The target, an archease domain-containing protein: MKYKVIDVAGDVGIRAEGASLEECFINSAFGLYSLITDLAQIEPAEEIEIIINEDNLENMLVSFLNELIFQFDTYGFLGKAISIEIKDNYLTARIKGEKFNPEKHERKLLVKAATYHNLVLKQEDSFWIAEIIFDI

The starting binder, a nanobody (VHH): EVQLVESGGGLVQAGGSLRLSCAASGFAVSDYLMDWYRQAPGKQRVVVASIEKFGYPAYSNSVKGRFTISRDNAKNTVYLQMNSLKPEDTAVYYCAALGLIGAPGGYDYWGQGTQVTVSS

Predicted complex (target, then binder):
Amino acid sequence: MKYKVIDVAGDVGIRAEGASLEECFINSAFGLYSLITDLAQIEPAEEIEIIINEDNLENMLVSFLNELIFQFDTYGFLGKAISIEIKDNYLTARIKGEKFNPEKHERKLLVKAATYHNLVLKQEDSFWIAEIIFDI
Amino acid sequence: EVQLVESGGGLVQAGGSLRLSCAASGFAVSDYLMDWYRQAPGKQRVVVASIEKFGYPAYSNSVKGRFTISRDNAKNTVYLQMNSLKPEDTAVYYCAALGLIGAPGGYDYWGQGTQVTVSS
């Protein structure tokens, strides 16, 4: 997995990389989940499907991460295996995971939102890079 | 034409090993979330392992540490290496390719299954 937690002037964020745009989005999602819980404890038992329609890639990334936050806050969903296709202003994701269970899963940070603050999404040579600051 | 063909099932004693293969045609396994499911008699079909298109694996707790999912893109084949087999692992094992809306094929594809029987 190609992500890490970053600190930008006291704010918590993640940096993710990928050889493709889709891989970069997947690693951004893993970065988000790593702030919420221990990824090793999540099983691929259930699945959800997400469709995002946005007119640029930065909005698409923020909307995608905020949808994942919503799915966790509302339904307790934690993702483990993620498939993404980005085409014609649409992101379609199919995610296998499970519902949060306090007997099994550690609760780390409360993540309220992915933000546009110091947002980075760019392609350098053959790699995509994303940096996202979260509202905690 | 899209097709998934499982092979490698059989009868094995507890503690033994088997390697299942899922040969795909009509699409590239590297483009899909590929799953192994199993269904024991009288039970619901449940996931055992997943491998996403960038090669990251995930496992159910019942098989973690004993089973390994892998993929050979050149052979367009997904594998399930099953070690330390238990009678509870007895089931029909299915390979599945999970599609996305709007992609070629657009929906899930399933193999016909291969029987694994683990005797005590």

The site spans helical target residues such as Glu23 and Ile26, a loop carrying Glu43 and Pro44, and strands that include Ile82, Glu85, Arg94 and Lys96. Numbering is sequential along each chain and follows no antibody scheme. All structures and binding outcomes here come from computation, with none measured.

The first design carries D35S in CDR1, and its computed binding is far worse than that of the parent sequence, meaning the best design so far. Binder Asp35 rests against target Lys96 and forms a salt bridge with it. Serine is shorter and neutral, and the variant has no reliable modelled pose, probably because that charge pairing is lost.

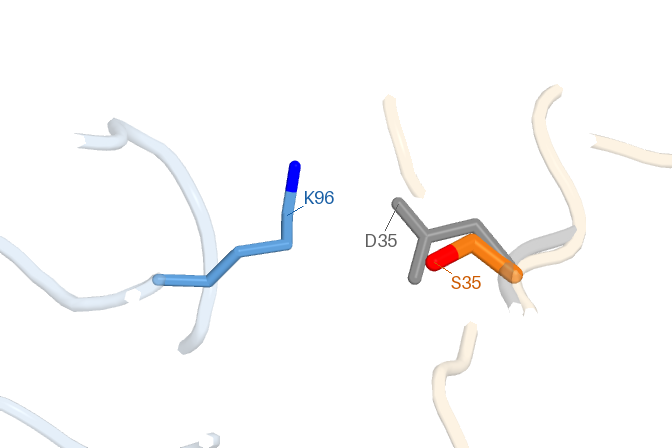
D35S is laid onto the parent's pose, with the old side chain in gray, the new one in orange and target Lys96 in blue. Throughout, dashed lines are the polar contacts of just the one model drawn; the text goes by what most predictions agree on, which may be fewer bonds.

As for Y59R in CDR2, the binder is predicted to end up binding far worse. Binder Tyr59 only grazes target Glu43 and Pro44, and the arginine variant cannot be placed with confidence. Such light contacts do not explain so large a loss.

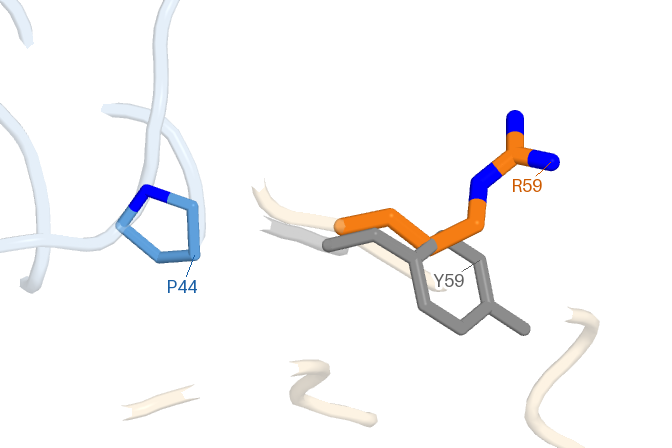
Y59R is shown beside target Pro44.

In the modelled complex, the CDR3 variant L98H binds less favorably than the parent sequence. Binder Leu98 lies against target Arg94, whose charged tip sits on a hydrocarbon stalk. A polar histidine ring may suit that stalk less well, though the variant's pose is uncertain.

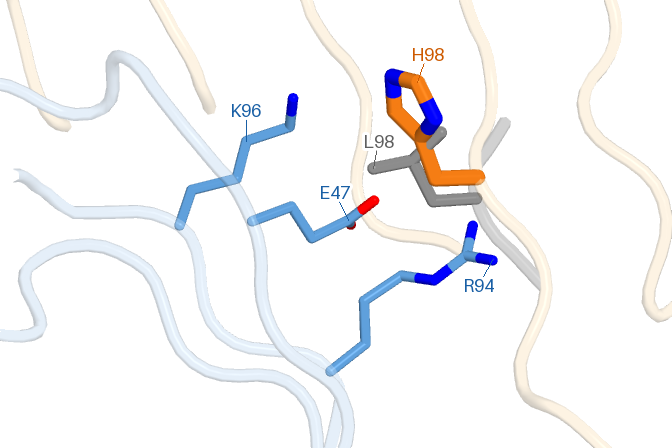
L98H is shown with target Glu47, Arg94 and Lys96.

Per the model, binding moves downward after K53S in CDR2. Binder Lys53 donates a hydrogen bond to the backbone of target Ile84. Serine is probably too short to reach it, and no dependable pose emerges.

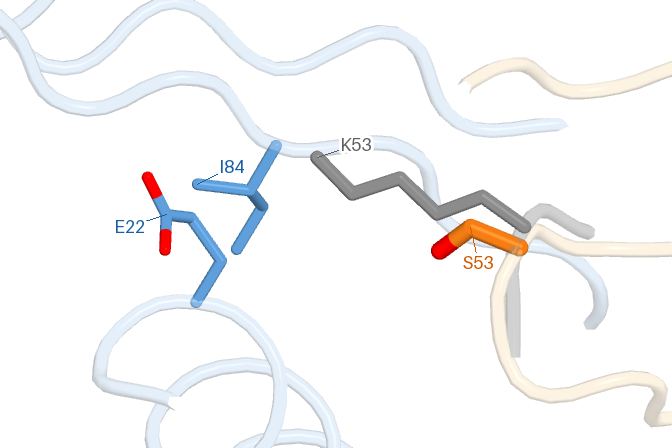
K53S is laid onto the parent's pose near target Glu22 and Ile84.

The takeaway for L98D is that predicted binding deteriorates. An acid next to target Arg94 might seem a natural match, but the variant's placement is unresolved. The likely lesson is that a possible charge attraction does not repay the loss of leucine's nonpolar packing.

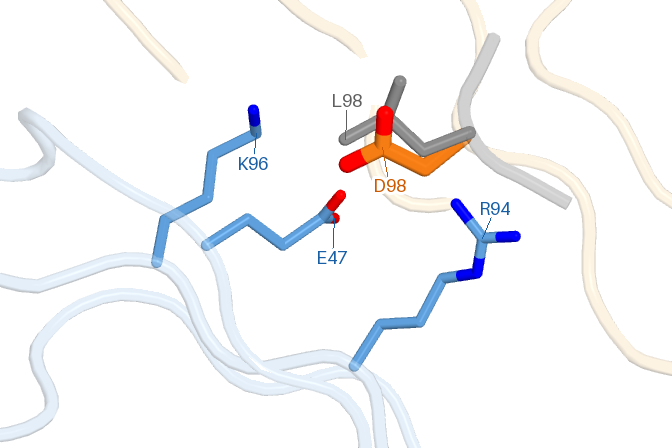
L98D is shown with target Glu47, Arg94 and Lys96.

Computed against the parent sequence, A103R in CDR3 is positive for binding. Binder Ala103 scarcely reaches target Glu85, whereas arginine lies against it and forms a salt bridge. Added length and a complementary charge probably both help. The edit is carried forward.

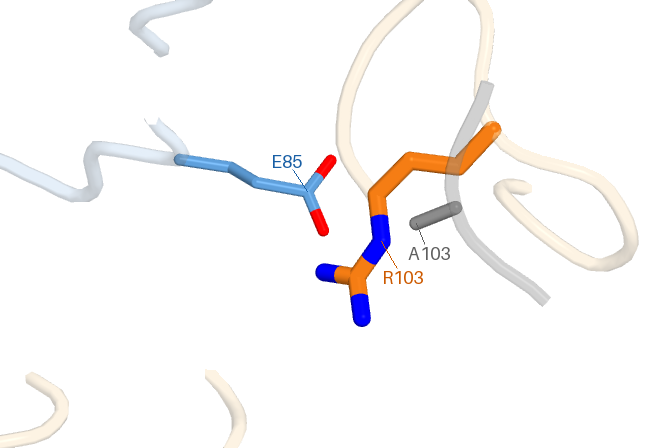
A103R is shown beside target Glu85.

With L98N, the binder is expected to bind far worse than the new parent sequence. Asparagine is close to leucine in size but polar, and the model cannot settle on a pose for this variant. That again suggests the contact with target Arg94 depends on a nonpolar surface.

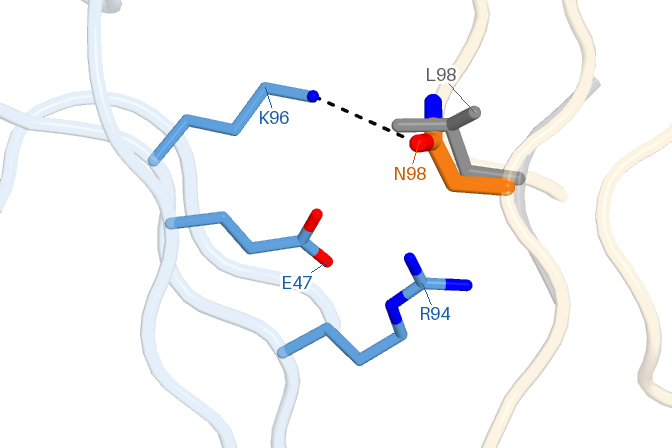
L98N is shown with target Glu47, Arg94 and Lys96.

In the modelled complex, the CDR1 variant L33M binds far more favorably than the parent sequence. Binder Leu33 packs only against target Lys96. Methionine keeps that contact and adds target Ala81, Ile82 and Ser83, plausibly because its longer, unbranched chain can settle along the strand. Elsewhere, binder Leu98 picks up target Lys96, and binder Tyr56 regains a contact with target Met1 that it had at the start. L33M joins A103R in the parent sequence.

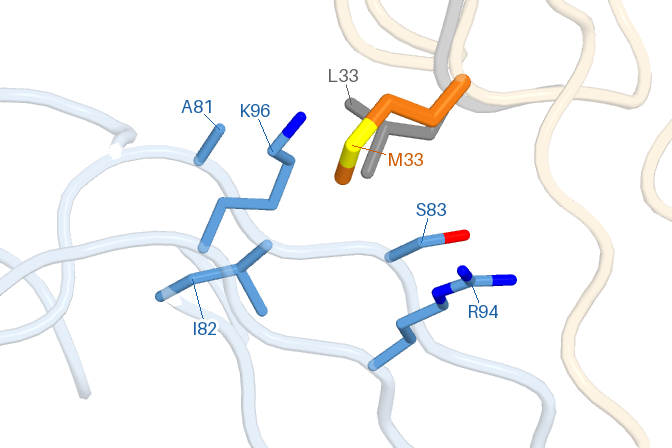
L33M is shown with target Ala81, Ile82, Ser83, Arg94 and Lys96.

After M33E, modelled binding moves sharply downward. Glutamate has roughly methionine's reach and could in principle pair with target Lys96, yet no trustworthy pose results. Pressing a charge against target Ala81 and Ile82 would mean stripping away its water, a cost that methionine largely avoids.

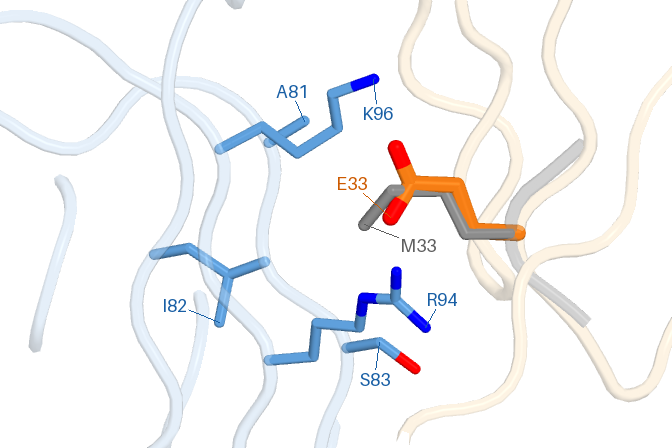
M33E is laid onto the parent's pose near target Ala81, Ile82, Ser83 and Lys96.

For F54L in CDR2, the prediction is that binding deteriorates. Binder Phe54 covers target Glu22, Glu23 and Ile26, and leucine keeps only the latter two. Nearby, binder Tyr56 loses its hydrogen bond to target Glu23 and its packing against Glu23 and Ile26. A new hydrogen bond from binder Arg103 to target Thr92 does not make up the difference. The broad ring seems both to cover the helix and to steady its neighbor.

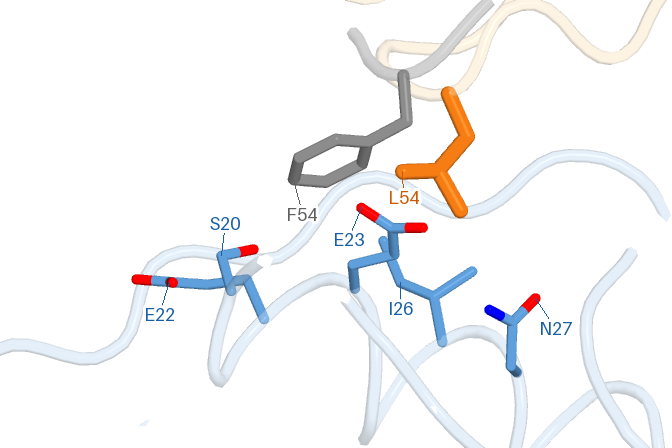
F54L is shown with target Ser20, Glu22, Glu23, Ile26 and Asn27.

The computed effect of D108K in CDR3 is strongly negative for binding. Binder Asp108 forms a salt bridge with target Arg94, while the lysine variant lacks a well-defined pose. Reversing the charge presumably turns attraction into repulsion.

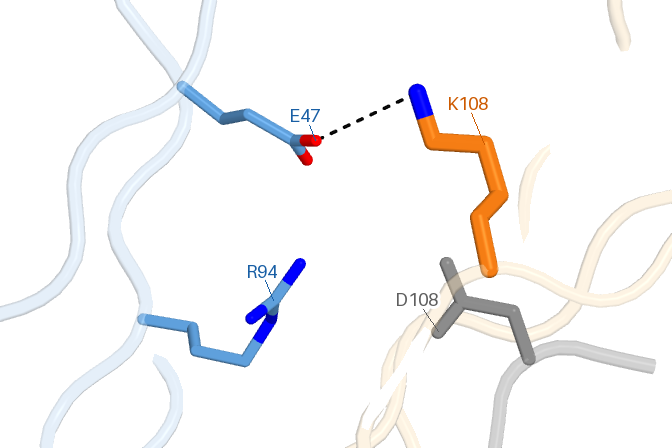
D108K is shown with target Glu47 and Arg94.

As for Y56F in CDR2, predicted binding ends up far worse. Binder Tyr56 nestles against target Met1, Glu23, Ile26 and Phe30, and hydrogen bonds to target Glu23 and Asn27. Phenylalanine lacks only the hydroxyl, yet the model can no longer place the binder reliably. This points to the hydrogen bonds as an important part of tyrosine's contribution.

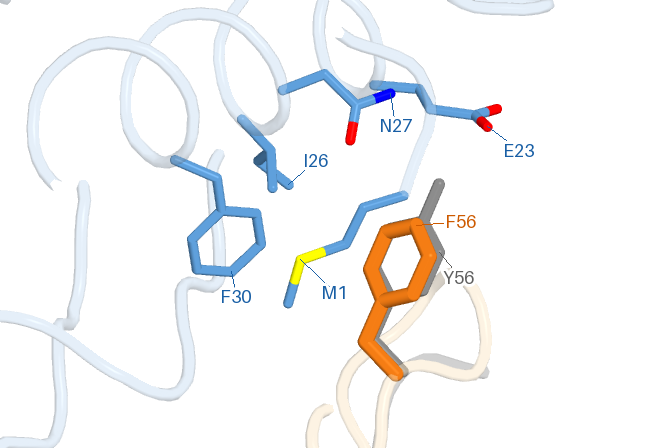
Y56F is shown with target Met1, Glu23, Ile26, Asn27 and Phe30.

Modelled again, now with binder Met33 present, the L98N variant binds far less favorably than the parent sequence. Here leucine packs against both Arg94 and Lys96 of the target, while asparagine merely brushes them and target Glu47. Binder Leu100 also loses its contact with target Ala93. A polar residue at this position appears to loosen the packing around it.

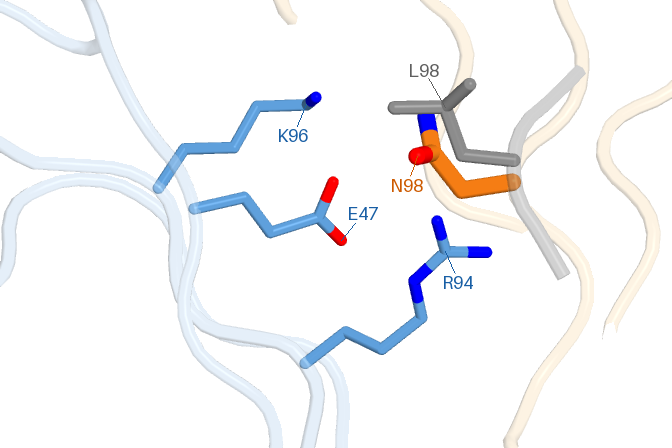
L98N is shown among target Glu47, Arg94 and Lys96.

Per the model, binding falls steeply after E52S in CDR2. Binder Glu52 makes glancing contact with target Ile26 and Ile82, and serine retains only the touch on Ile82. That small change does not account for the size of the drop.

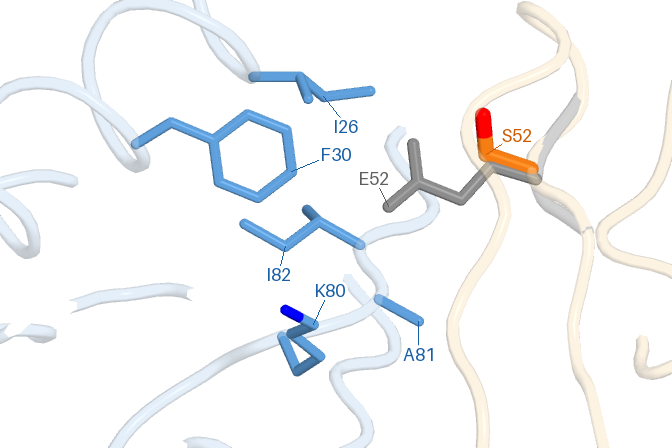
E52S is shown with target Ile26, Phe30, Lys80, Ala81 and Ile82.

The takeaway for G102H in CDR3 is that predicted binding holds about steady. Binder Gly102 has no lasting contact with the target, whereas histidine hydrogen bonds to target Glu49 and leans on both it and target Ile51. Binder Ile101 gains a backbone hydrogen bond to the same glutamate, while binder Tyr56 stops packing against target Glu23. Extra contacts need not bring a net gain, and the parent sequence keeps glycine.

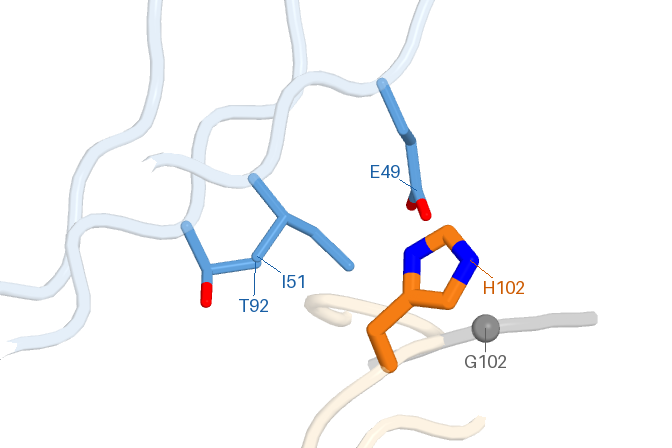
G102H is shown with target Glu49, Ile51 and Thr92.

Computed against the parent sequence, S50G in CDR2 is strongly negative for binding. Binder Ser50 lightly touches target Pro44, Ala81 and Lys96, and glycine holds none of these contacts. Binder Tyr56 also loses its packing with target Met1 and Ile26, as does binder Leu98 with target Lys96. Glycine makes a backbone more flexible, so serine may help hold the binding face in shape.

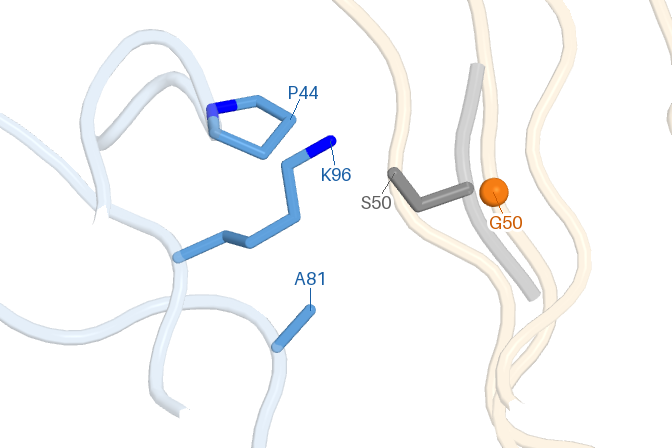
S50G is shown with target Pro44, Ala81 and Lys96.

With P57E in CDR2, the binder is predicted to end up binding better. Neither proline nor glutamate makes a persistent contact with the target, and binder Tyr56 loses its packing against target Glu23, so the contacts leave the gain unexplained. Releasing proline's constraint on the loop is one possibility. The edit is carried forward.

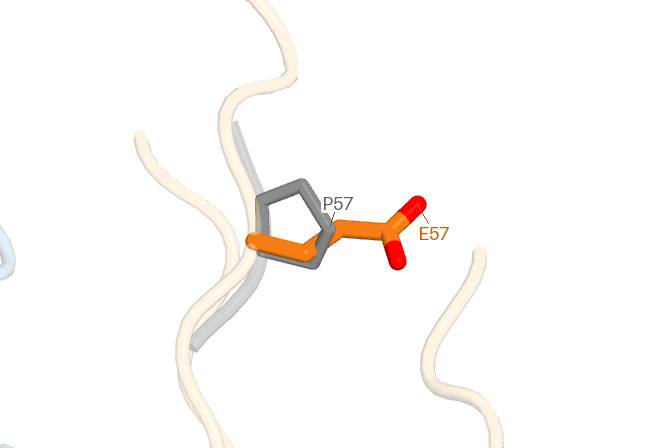
P57E is shown with no target residue close enough to draw.

In the modelled complex, the CDR3 variant I101L binds about as favorably as the parent sequence. Isoleucine and leucine both rest against target Glu49, which suggests that this contact is indifferent to where the side chain branches. Isoleucine stays.

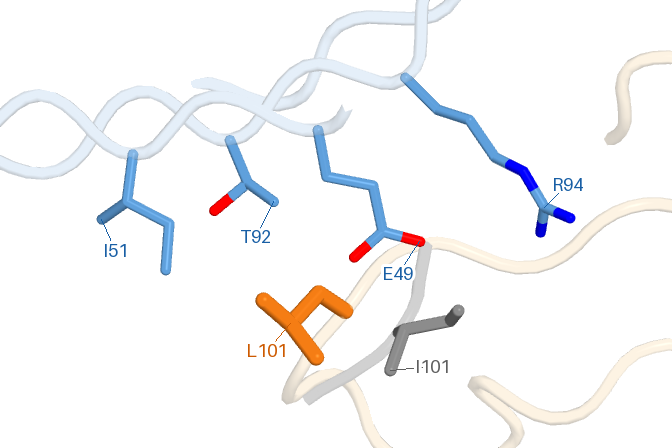
I101L is shown with target Glu49, Ile51, Thr92 and Arg94.

The best design overall combines L33M, P57E and A103R. It has a confidently modelled interface and is predicted to bind far better than the start.

Its sequence: EVQLVESGGGLVQAGGSLRLSCAASGFAVSDYMMDWYRQAPGKQRVVVASIEKFGYEAYSNSVKGRFTISRDNAKNTVYLQMNSLKPEDTAVYYCAALGLIGRPGGYDYWGQGTQVTVSS

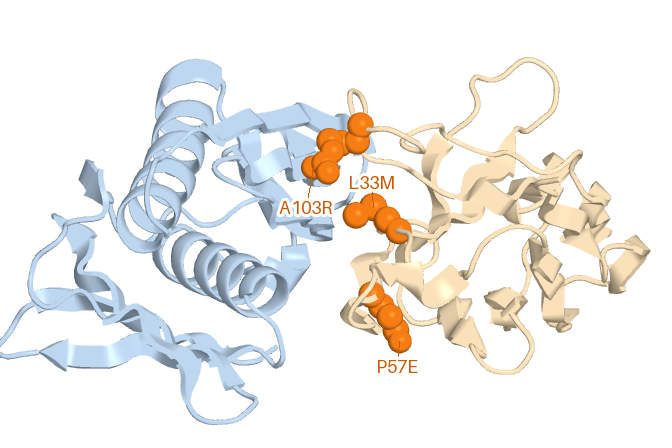
The whole final complex is shown with the target in pale blue, the binder in pale orange and the side chains changed by L33M, P57E and A103R as orange spheres.

On the target's strands, the predictions favor matched charges alongside nonpolar packing. Binder Asp35 pairs with target Lys96, binder Asp108 with target Arg94, and binder Arg103 with target Glu85. A flexible, nonpolar methionine does best among the residues tried at binder position 33, as does leucine at 98. Against the target's helix, the favored binder side chains are aromatic: phenylalanine at 54 and tyrosine, with its hydroxyl, at 56.

Elsewhere in the binder, the predictions favor the long reach of Lys53 and glutamate over proline at 57, and they tolerate leucine at 101 or histidine at 102. They argue against removing or reversing the paired charges, placing an acid at 33, or putting a polar residue at 98. They also favor keeping binder Ser50, Glu52 and Tyr59, where the replacements tried are costly even though these residues hardly meet the target.